# Side-chain replacements in a nanobody against SixA

The starting design is a 112-residue nanobody that the modelling cannot place reliably on its target, the phosphohistidine phosphatase SixA from Acidobacteriota. All structures here, and all verdicts on binding, are computed rather than measured.

Target sequence: MILYFLRHASAGQRRLNQSSDDKRPLDKEGIEQCRYVGRFLNTMDAHVDLILSSPLKRATQTAAMVGNEIAYELQIETTPVLHPSSQYERFRDLIYKIRELESVMVVGHNPNLSEFISLMVTNGLNDDVIEMKKGSVARVEVGAKRSVLNWIVTPRLIKSVYASMQVSSQPNISRK

Starting binder sequence: EVQLVESGGGLVQAGGSLRLSCVASGIDISNSSMAWYRQPPGNERDWVATIIRKYTFEADSVKGRFTVSRDNAKNTLYLQMNSLEPEDTATYYCWDSNNDIWGQGTLVTVSS

Here is the predicted structure of the unmutated complex.
């Protein structure tokens, strides 16, 4: 099984009220991040049988925007397993139950996604070896006995690569 | 109008069984992400079970005792609750996570 980990894109500052924070949408930067990541995945001919998302607005919006870019035509499904309060054991059980699918995208939050990838590729030994940036996507090949991180890319890396490929007379403008 | 209506709650003795139903109208739930939550008296809502396509997921506290299922012909979500314990006493809610729609809930009381 191929497993794509997608951390929700930029959504501004955390709100004090939890109900309001759960509904916090992507900001302008986050929308741009989704466009770059979606375009990258489309260029790579990424096929996804199922998109699973955290129920929080910033995750579902990221999933919808990236899903649209890769021509995903099925319904995006939400699960509490990808909620920020969830733990690795629930995630591991989820992946096991859907293991017959060829490719799956999971959209969620840090520290959970960073921890989940780290535990998955180290066979439960270390939860702190992989760091997911906002809007980043990682590709993991899930095997019966071990999983392998194929790659991880950030929106900034993708933006830089596409800017360098520009053949117009417009100069390449970098931001940090 | 989109509605979720739970039923099948009631009073049951410990070790007993109940089946909860959630009838959907105004939407087709046959391939939707659906969940059961419960709210024990004086506490917050806790996740119980989720169904995504044909896949089911249960909270550790109910695993092996509760089974989520759906009947596409009746547009109905079920929760089969076996080996009920007093700690299972709660109001049970059906949730469509994709549309963010909740039912009104059905009360389950488990007596010792």
């Amino acid at each position: 099984m191929i497993l794509y980990f997608l951390r929700h894109a930029s959504a501004g500052q955390r709100r004090l009220n939890q109900s309001s924070d759960d509904k916090r949408p992507l900001d302008k930067e986050g929308i741009e991040q989704c466009r770059y990541v979606g375009r990258f995945l489309n260029t790579m001919d990424a096929h996804v049988d199922l998109i699973l998302s955290s129920p929080l607005k910033r995750a579902t919006q990221t999933a919808a925007m990236v899903g649209n870019e890769i021509a995903y035509e099925l319904q995006i499904e939400t699960t509490p397993v990808l909620h920020p309060s969830s733990q690795y054991e629930r995630f591991r059980d989820l992946i096991y139950k859907i293991r017959e699918l060829e490719s799956v995208m999971v959209v969620g939050h840090n520290p959970n996604l960073s921890e989940f990838i780290s535990l998955m590729v180290t066979n439960g030994l270390n939860d702190d070896v992989i760091e997911m940036k906002k809007g980043s996507v990682a590709r993991v090949e899930v095997g019966a006995k071990r999983s392998v991180l194929n790659w991880i890319v950030t929106p900034r890396l993708i933006k830089s690569v596409y800017a360098s490929m520009q053949v117009s007379s417009q100069p390449n403008i970098s931001r940090k | 109008e989109v509605q979720l209506v739970e039923s099948g709650g009631g009073l049951v003795q410990a070790g007993g069984s109940l089946r909860l139903s959630c009838v959907a109208s105004g939407i087709d739930i046959s391939n939707s992400s659906m969940a059961w939550y419960r709210q024990p008296p004086g506490n917050e809502r806790d996740w119980v079970a989720t169904i995504i396509r044909k896949y089911t997921f249960e909270a550790d506290s109910v695993k092996g005792r509760f089974t989520v299922s759906r009947d596409n012909a009746k547009n109905t979500l079920y929760l089969q609750m076996n080996s009920l314990e007093p700690e299972d006493t709660a109001t049970y809610y059906c949730w469509d996570s994709n549309n963010d729609i909740w039912g009104q809930g059905t009360l389950v009381t488990v007596s010792s």

Numbering runs sequentially along each chain, without an antibody scheme. Replacements are always in the binder. Each design is built from and compared with the working design, the best so far, and its replacements are kept only if it does better.

## Design 1: serine 33 to lysine

Does serine 33 to lysine strengthen binding?

Prediction: No, binding gets weaker. This CDR1 side chain becomes long and positively charged, but neither version settles on the target, so no contact explains the loss.

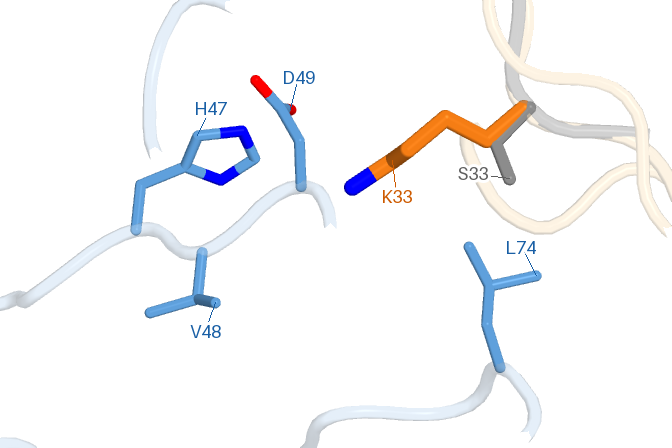
Serine 33 to lysine near target His47, Val48, Asp49 and Leu74, with the old binder overlaid on the new pose (old side chain gray, new orange, target blue). These views use one predicted model apiece and draw its polar contacts as dashes; the discussion ignores those that don't recur across predictions.

## Design 2: arginine 53 to isoleucine, tyrosine 55 to glycine, threonine 56 to aspartate

Is this variant expected to bind more strongly?

Prediction: No, it appears to bind more weakly. CDR2 loses a positive charge and an aromatic ring and gains an acid. Its placement remains uncertain, leaving the cause open.

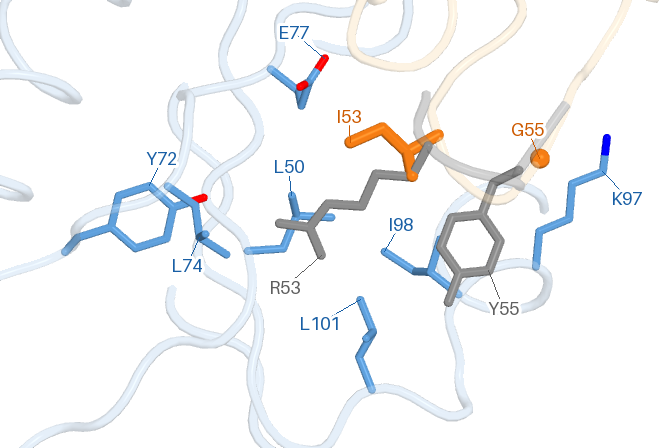
Arginine 53 to isoleucine and tyrosine 55 to glycine, with target Leu50, Tyr72, Lys97 and Ile98.

## Design 3: aspartate 28 to alanine, asparagine 31 to serine, methionine 34 to tryptophan

Would this variant be preferred over the working design?

Prediction: Yes, it binds far better. The binder now adopts a defined pose, although these CDR1 residues hardly take part: Ser31 grazes target Gln75, while Ala28 and Trp34 make no lasting contact. They may help by shaping the loop, but none can be credited alone. All three enter the working design.

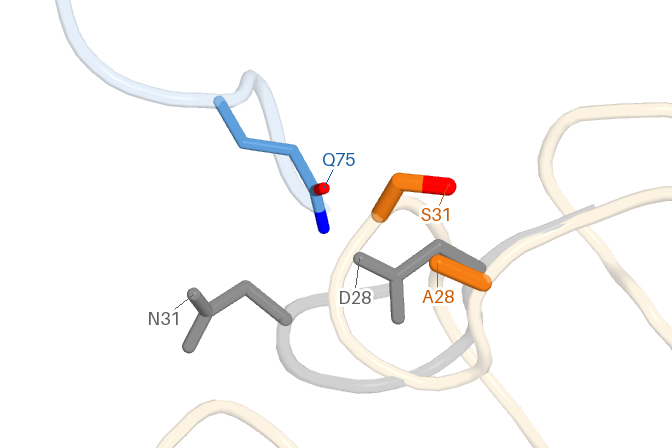
Asparagine 31 to serine and aspartate 28 to alanine, with target Gln75 and the old binder overlaid on the new pose.

## Design 4: serine 97 to histidine

After serine 97 to histidine, does the binder attach better?

Prediction: No, it attaches much less well. Ser97 in CDR3 hydrogen-bonds to Thr78 on a target strand, and with histidine the pose becomes uncertain. The ring is probably too bulky to stand in for a small hydroxyl.

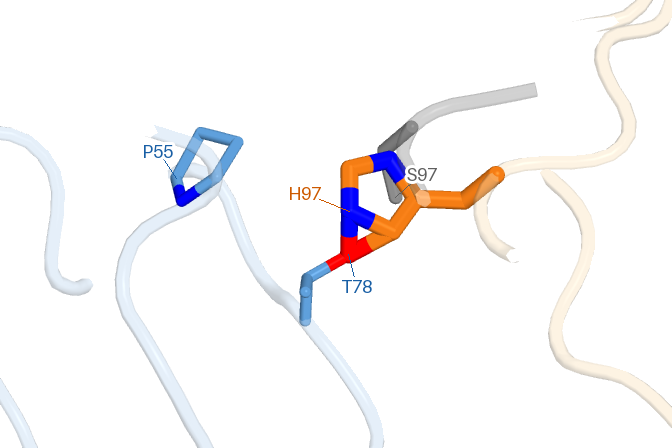
Serine 97 to histidine, with target Pro55 and Thr78.

## Design 5: serine 31 to alanine, serine 32 to phenylalanine, arginine 53 to serine

What do these replacements do to binding?

Prediction: They impair it. Previously, Ser31 brushes target Gln75, the Ser32 backbone hydrogen-bonds to it, and Arg53 lies against target Leu50 while bonding to Tyr72 and the Asp49 backbone.

The variant sits differently. Ala31 meets target Leu149 and forms a backbone hydrogen bond with Ile152, Phe32 rests against Ile130 and Ile152, and Ser53 touches Trp151. This more hydrophobic arrangement seems a poor trade for the polar network.

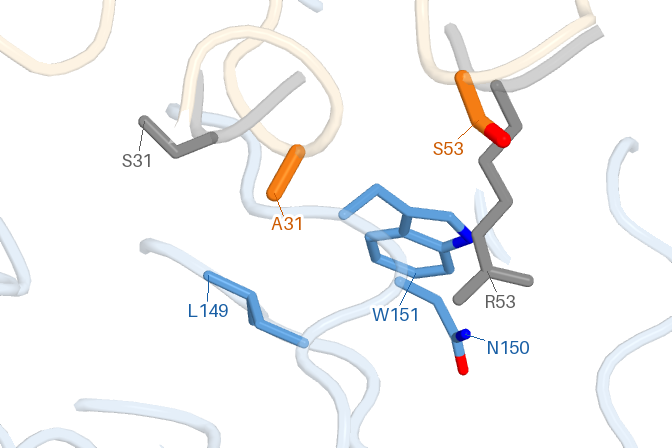
Arginine 53 to serine and serine 31 to alanine, with target Leu149, Asn150 and Trp151 and the old binder overlaid on the new pose.

## Design 6: isoleucine 52 to valine, lysine 54 to arginine, asparagine 98 to arginine

Do these replacements help or hurt?

Prediction: They hurt badly. In CDR2, Ile52 fits against target Leu52, Glu77 and Thr79, and Lys54 pairs with target Glu100. In CDR3, Asn98 hydrogen-bonds to target Thr78 and the Ile76 backbone. The variant has no dependable placement; a smaller hydrophobic residue or either bulky arginine could be responsible.

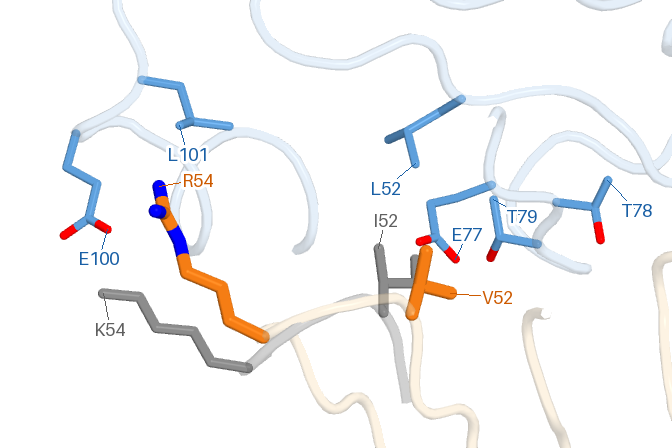
Isoleucine 52 to valine and lysine 54 to arginine, overlaid on the earlier pose beside target Leu52, Glu77, Thr79 and Glu100.

## Design 7: arginine 53 to tyrosine, tyrosine 55 to phenylalanine, serine 97 to asparagine

Do these replacements strengthen binding?

Prediction: No, binding gets much weaker. Tyr55 normally lies against target Lys97, Ile98 and Glu100, hydrogen-bonding to the last. Phenylalanine lacks its hydroxyl, and the hydrogen-bonding side chains of Arg53 and Ser97 change too. With no settled pose, their effects cannot be separated.

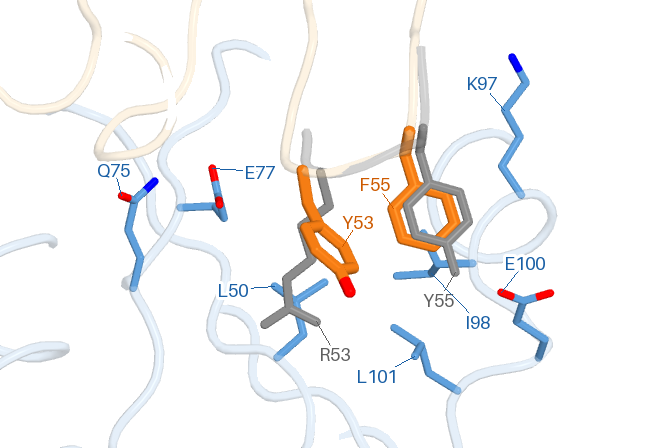
Arginine 53 to tyrosine and tyrosine 55 to phenylalanine, overlaid on the earlier pose beside target Leu50, Glu77, Ile98 and Glu100.

## Design 8: tyrosine 55 to lysine

Is the lysine variant expected to bind more strongly?

Prediction: No, it appears to bind far more weakly. Lysine might seem a good partner for target Glu100, yet the binder shifts, and Lys55 instead touches target Met44 and hydrogen-bonds to the Thr43 backbone. Positive charge apparently cannot replace tyrosine's broad ring and hydroxyl.

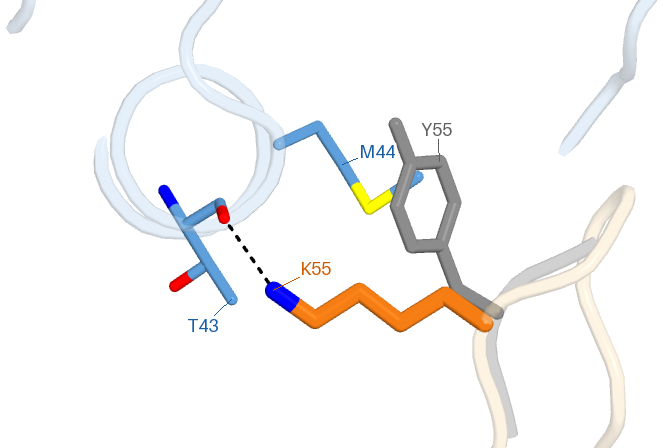
Tyrosine 55 to lysine, with target Thr43 and Met44 and the old binder overlaid on the new pose.

## Design 9: serine 30 to glycine

Would the glycine variant be preferred?

Prediction: No, the working design binds better. Ser30 in CDR1 only skims target Gln75, and glycine loses that touch. So slight a contact explains little; added loop flexibility may contribute.

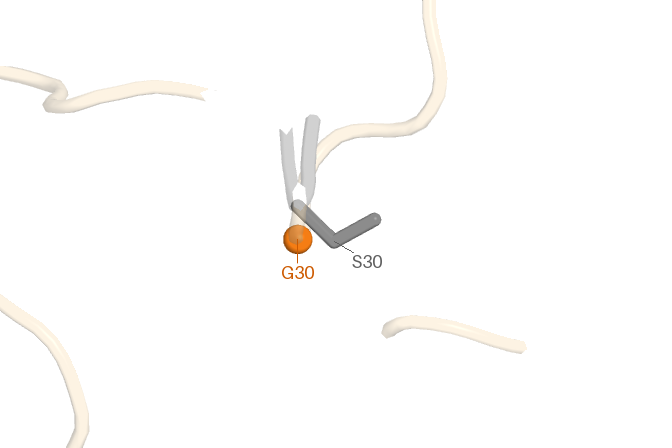
Serine 30 to glycine, with no target residue close enough to draw.

## Design 10: serine 32 to threonine, tyrosine 55 to phenylalanine, glutamate 58 to threonine

Does the binder attach better after these replacements?

Prediction: No, it attaches much less well. Position 32 trades its backbone hydrogen bond to target Gln75 for glancing contacts with Gln75 and Glu77. Phe55 keeps the ring's neighbours and adds target Leu101, but cannot hydrogen-bond to Glu100. Position 58 loses its faint contact with target Lys97. The missing hydrogen bonds plausibly outweigh the extra packing.

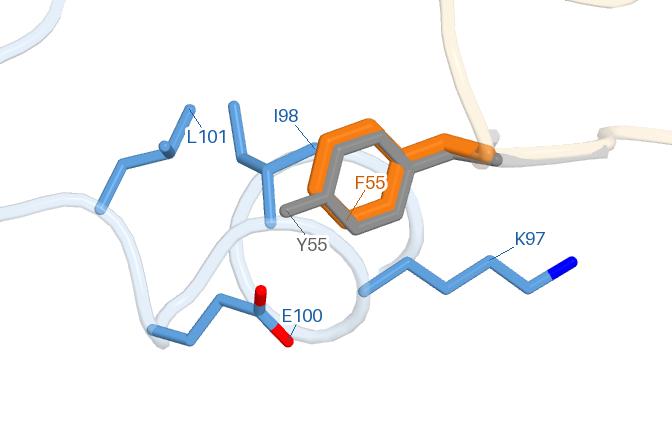
Tyrosine 55 to phenylalanine, with target Lys97, Ile98, Glu100 and Leu101.

## Design 11: aspartate 100 to glutamate

What does aspartate 100 to glutamate do to binding?

Prediction: It impairs it greatly. Asp100 in CDR3 just reaches target Lys23, whereas the longer glutamate holds no contact. Elsewhere, Ser32 loses its bond to target Gln75, and Ser33 loses both packing and a hydrogen bond at target Thr78. The extra carbon seems to disturb how CDR1 sits.

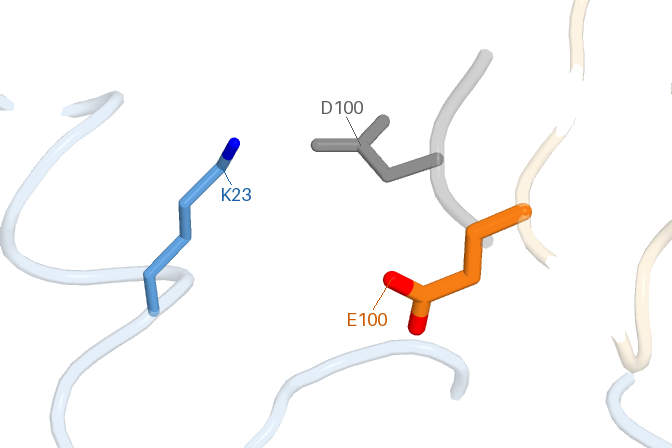
Aspartate 100 to glutamate, with target Lys23.

## Design 12: phenylalanine 57 to valine

Does phenylalanine 57 to valine help or hurt?

Prediction: It helps greatly. Phe57 in CDR2 rests against Leu94 and Lys97 on a target helix, and valine keeps only Leu94. However, binder Ala35 gains contact with target Pro80, Trp47 with Val81, and Tyr55 with Leu101. The smaller hydrophobic side chain probably lets the surfaces close together. Val57 joins the working design.

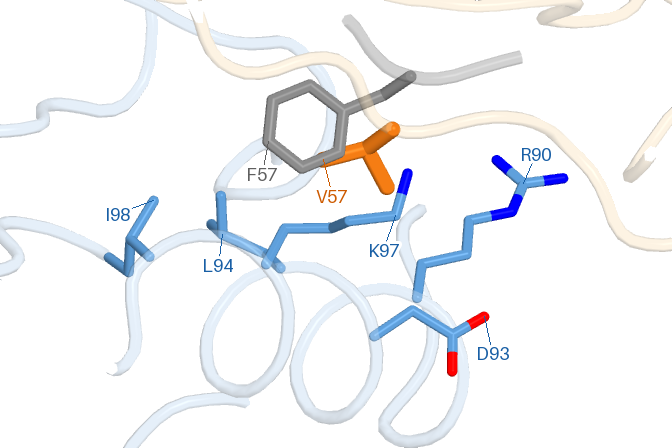
Phenylalanine 57 to valine, with target Arg90, Asp93, Leu94, Lys97 and Ile98.

## Design 13: lysine 54 to asparagine, threonine 56 to arginine, asparagine 98 to tyrosine

Do these replacements strengthen binding?

Prediction: No, binding gets much weaker. Beforehand, Lys54 forms a salt bridge with target Glu100, the Thr56 backbone bonds to target Lys97, and Asn98 bonds to Thr78. Afterwards the binder cannot be placed reliably. Losing the salt bridge, adding positive charge near Lys97 and crowding Thr78 are all possible causes.

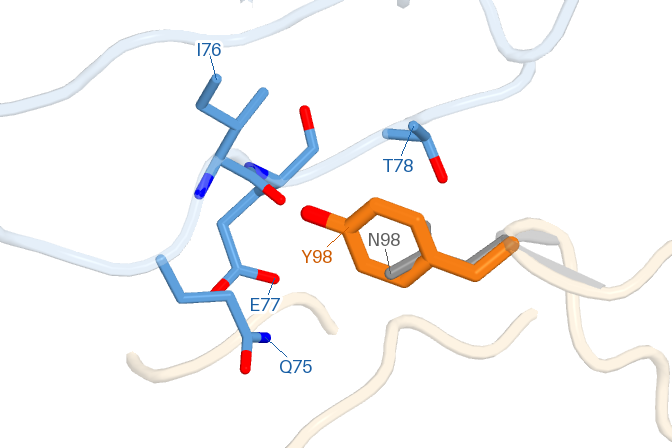
Asparagine 98 to tyrosine, overlaid on the earlier pose beside target Gln75, Ile76, Glu77 and Thr78.

## Design 14: isoleucine 52 to histidine

Is the histidine variant expected to bind more strongly?

Prediction: No, it appears to bind far more weakly. Ile52 nestles against the target strands at Leu52, Glu77 and Thr79, while histidine leaves the pose unresolved. A flat, polar ring probably fits poorly in a spot suited to a branched hydrocarbon.

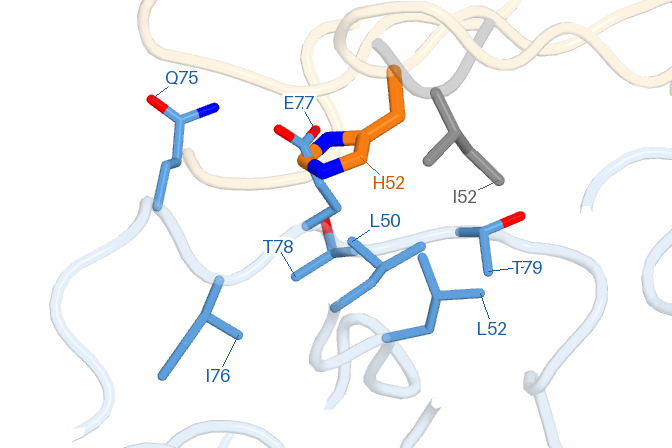
Isoleucine 52 to histidine, overlaid on the earlier pose beside target Leu52, Glu77 and Thr79.

## Design 15: serine 30 to glycine, serine 31 to arginine, serine 33 to arginine

Would this variant be preferred?

Prediction: No, the working design binds far better. Ser30 and Ser31 only brush target Gln75, but Ser33 sits against Thr78 and hydrogen-bonds to its backbone and to Glu77. The variant finds no clear position. Arginine may be too long for that close fit, though the other replacements could share the blame.

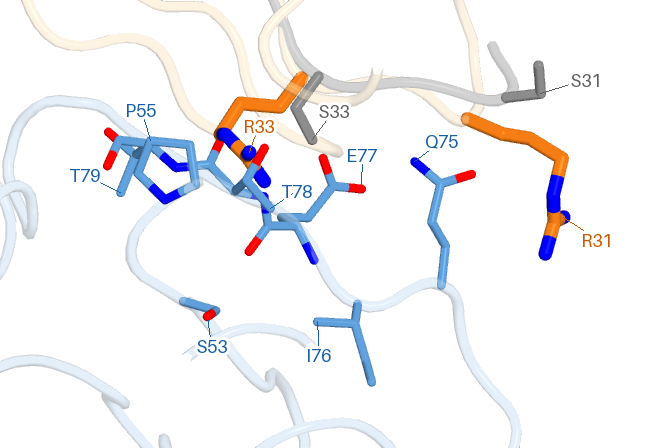
Serine 33 to arginine and serine 31 to arginine, overlaid on the earlier pose beside target Gln75, Glu77 and Thr78.

## Design 16: serine 31 to isoleucine, tyrosine 55 to histidine, glutamate 58 to lysine

Does the binder attach better after these replacements?

Prediction: No, it attaches much less well. In the working design, Glu58 now forms a salt bridge with target Lys97, which lysine would be expected to repel. Histidine shortens the reach of position 55 toward target Glu100, and isoleucine adds bulk beside Gln75. No firm pose remains to tell these effects apart.

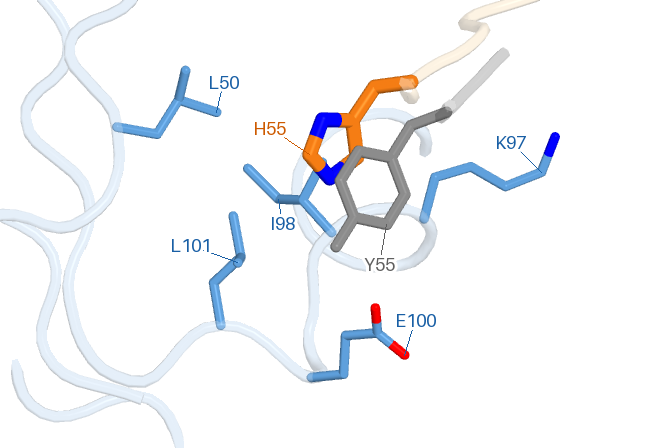
Tyrosine 55 to histidine, overlaid on the earlier pose beside target Lys97, Ile98, Glu100 and Leu101.

## Design 17: isoleucine 52 to leucine, arginine 53 to proline, asparagine 98 to tyrosine

What do these replacements do to binding?

Prediction: They impair it severely, and the placement becomes unreliable. Leucine moves the branch point that faces target Leu52. Proline cannot make arginine's hydrogen bonds to target Asp49 and Tyr72 and may bend CDR2, while tyrosine displaces the compact amide at Thr78. Any of these could matter.

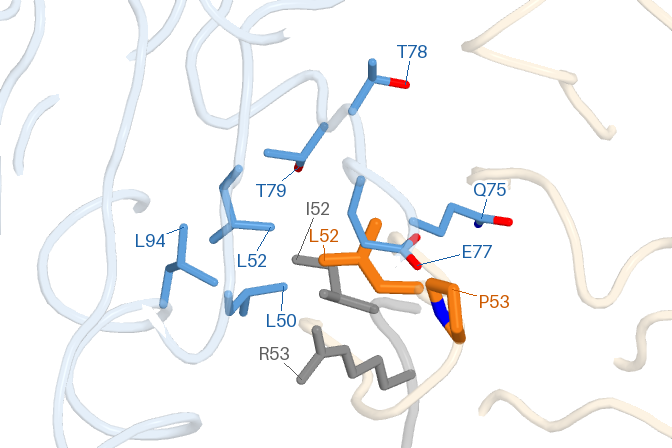
Isoleucine 52 to leucine and arginine 53 to proline, overlaid on the earlier pose beside target Leu50, Leu52, Glu77 and Thr79.

## Design 18: serine 33 to threonine, isoleucine 52 to valine, arginine 53 to lysine

Do these replacements help or hurt?

Prediction: They hurt badly. Thr33 preserves serine's contacts, but Val52 touches only target Glu77, losing Leu52 and Thr79. Lys53 stays against target Leu50 and gains a salt bridge with Glu77, yet gives up the hydrogen bonds to Asp49 and Tyr72. The new charge pair apparently cannot offset the combined losses.

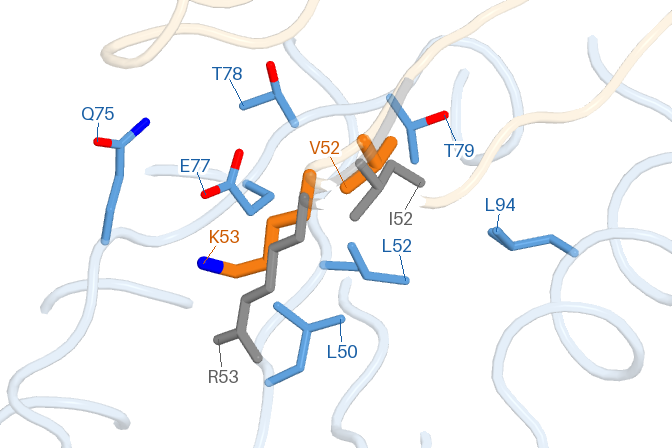
Arginine 53 to lysine and isoleucine 52 to valine, with target Leu50, Leu52, Glu77 and Thr79.

## What this target wants from a binder

The best overall is design 12, carrying aspartate 28 to alanine, asparagine 31 to serine, methionine 34 to tryptophan and phenylalanine 57 to valine. It has a confidently modelled interface and is predicted to bind far better than the start.

Final binder sequence: EVQLVESGGGLVQAGGSLRLSCVASGIAISSSSWAWYRQPPGNERDWVATIIRKYTVEADSVKGRFTVSRDNAKNTLYLQMNSLEPEDTATYYCWDSNNDIWGQGTLVTVSS

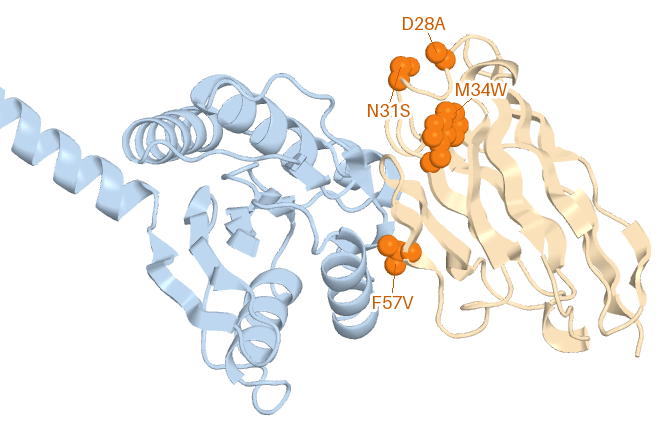
The final complex, with the target pale blue, the binder pale orange and side chains that differ from the start as orange spheres.

Along target residues Gln75 to Thr78, the predictions favor small hydrogen-bonding partners: binder Ser32 through its backbone, plus Ser33, Ser97 and Asn98. In CDR2 they favor branched, hydrophobic Ile52 against target Leu52 and Thr79, Arg53 reaching Asp49 and Tyr72, and Tyr55 offering its ring to Ile98 and Leu101 and its hydroxyl to Glu100. Facing target Leu94, compact Val57 is preferred to phenylalanine.

The model also pairs binder Lys54 with target Glu100, Glu58 with Lys97, and Lys63 with Asp93, although binder Asp60 sits near that same acid. Binder Ala35, Tyr37, Trp47 and Trp95 surround target Pro80. None of these residues was varied alone.

The predictions favor keeping Ala28, Ser31 and Trp34 as a set, along with Ser30 and Asp100, despite their scant contact. They argue against bulky side chains beside target Thr78, a polar ring at binder position 52, and trading tyrosine for lysine at 55. They also caution against assuming that a similar side chain will do, since even aspartate to glutamate is computed to weaken binding sharply.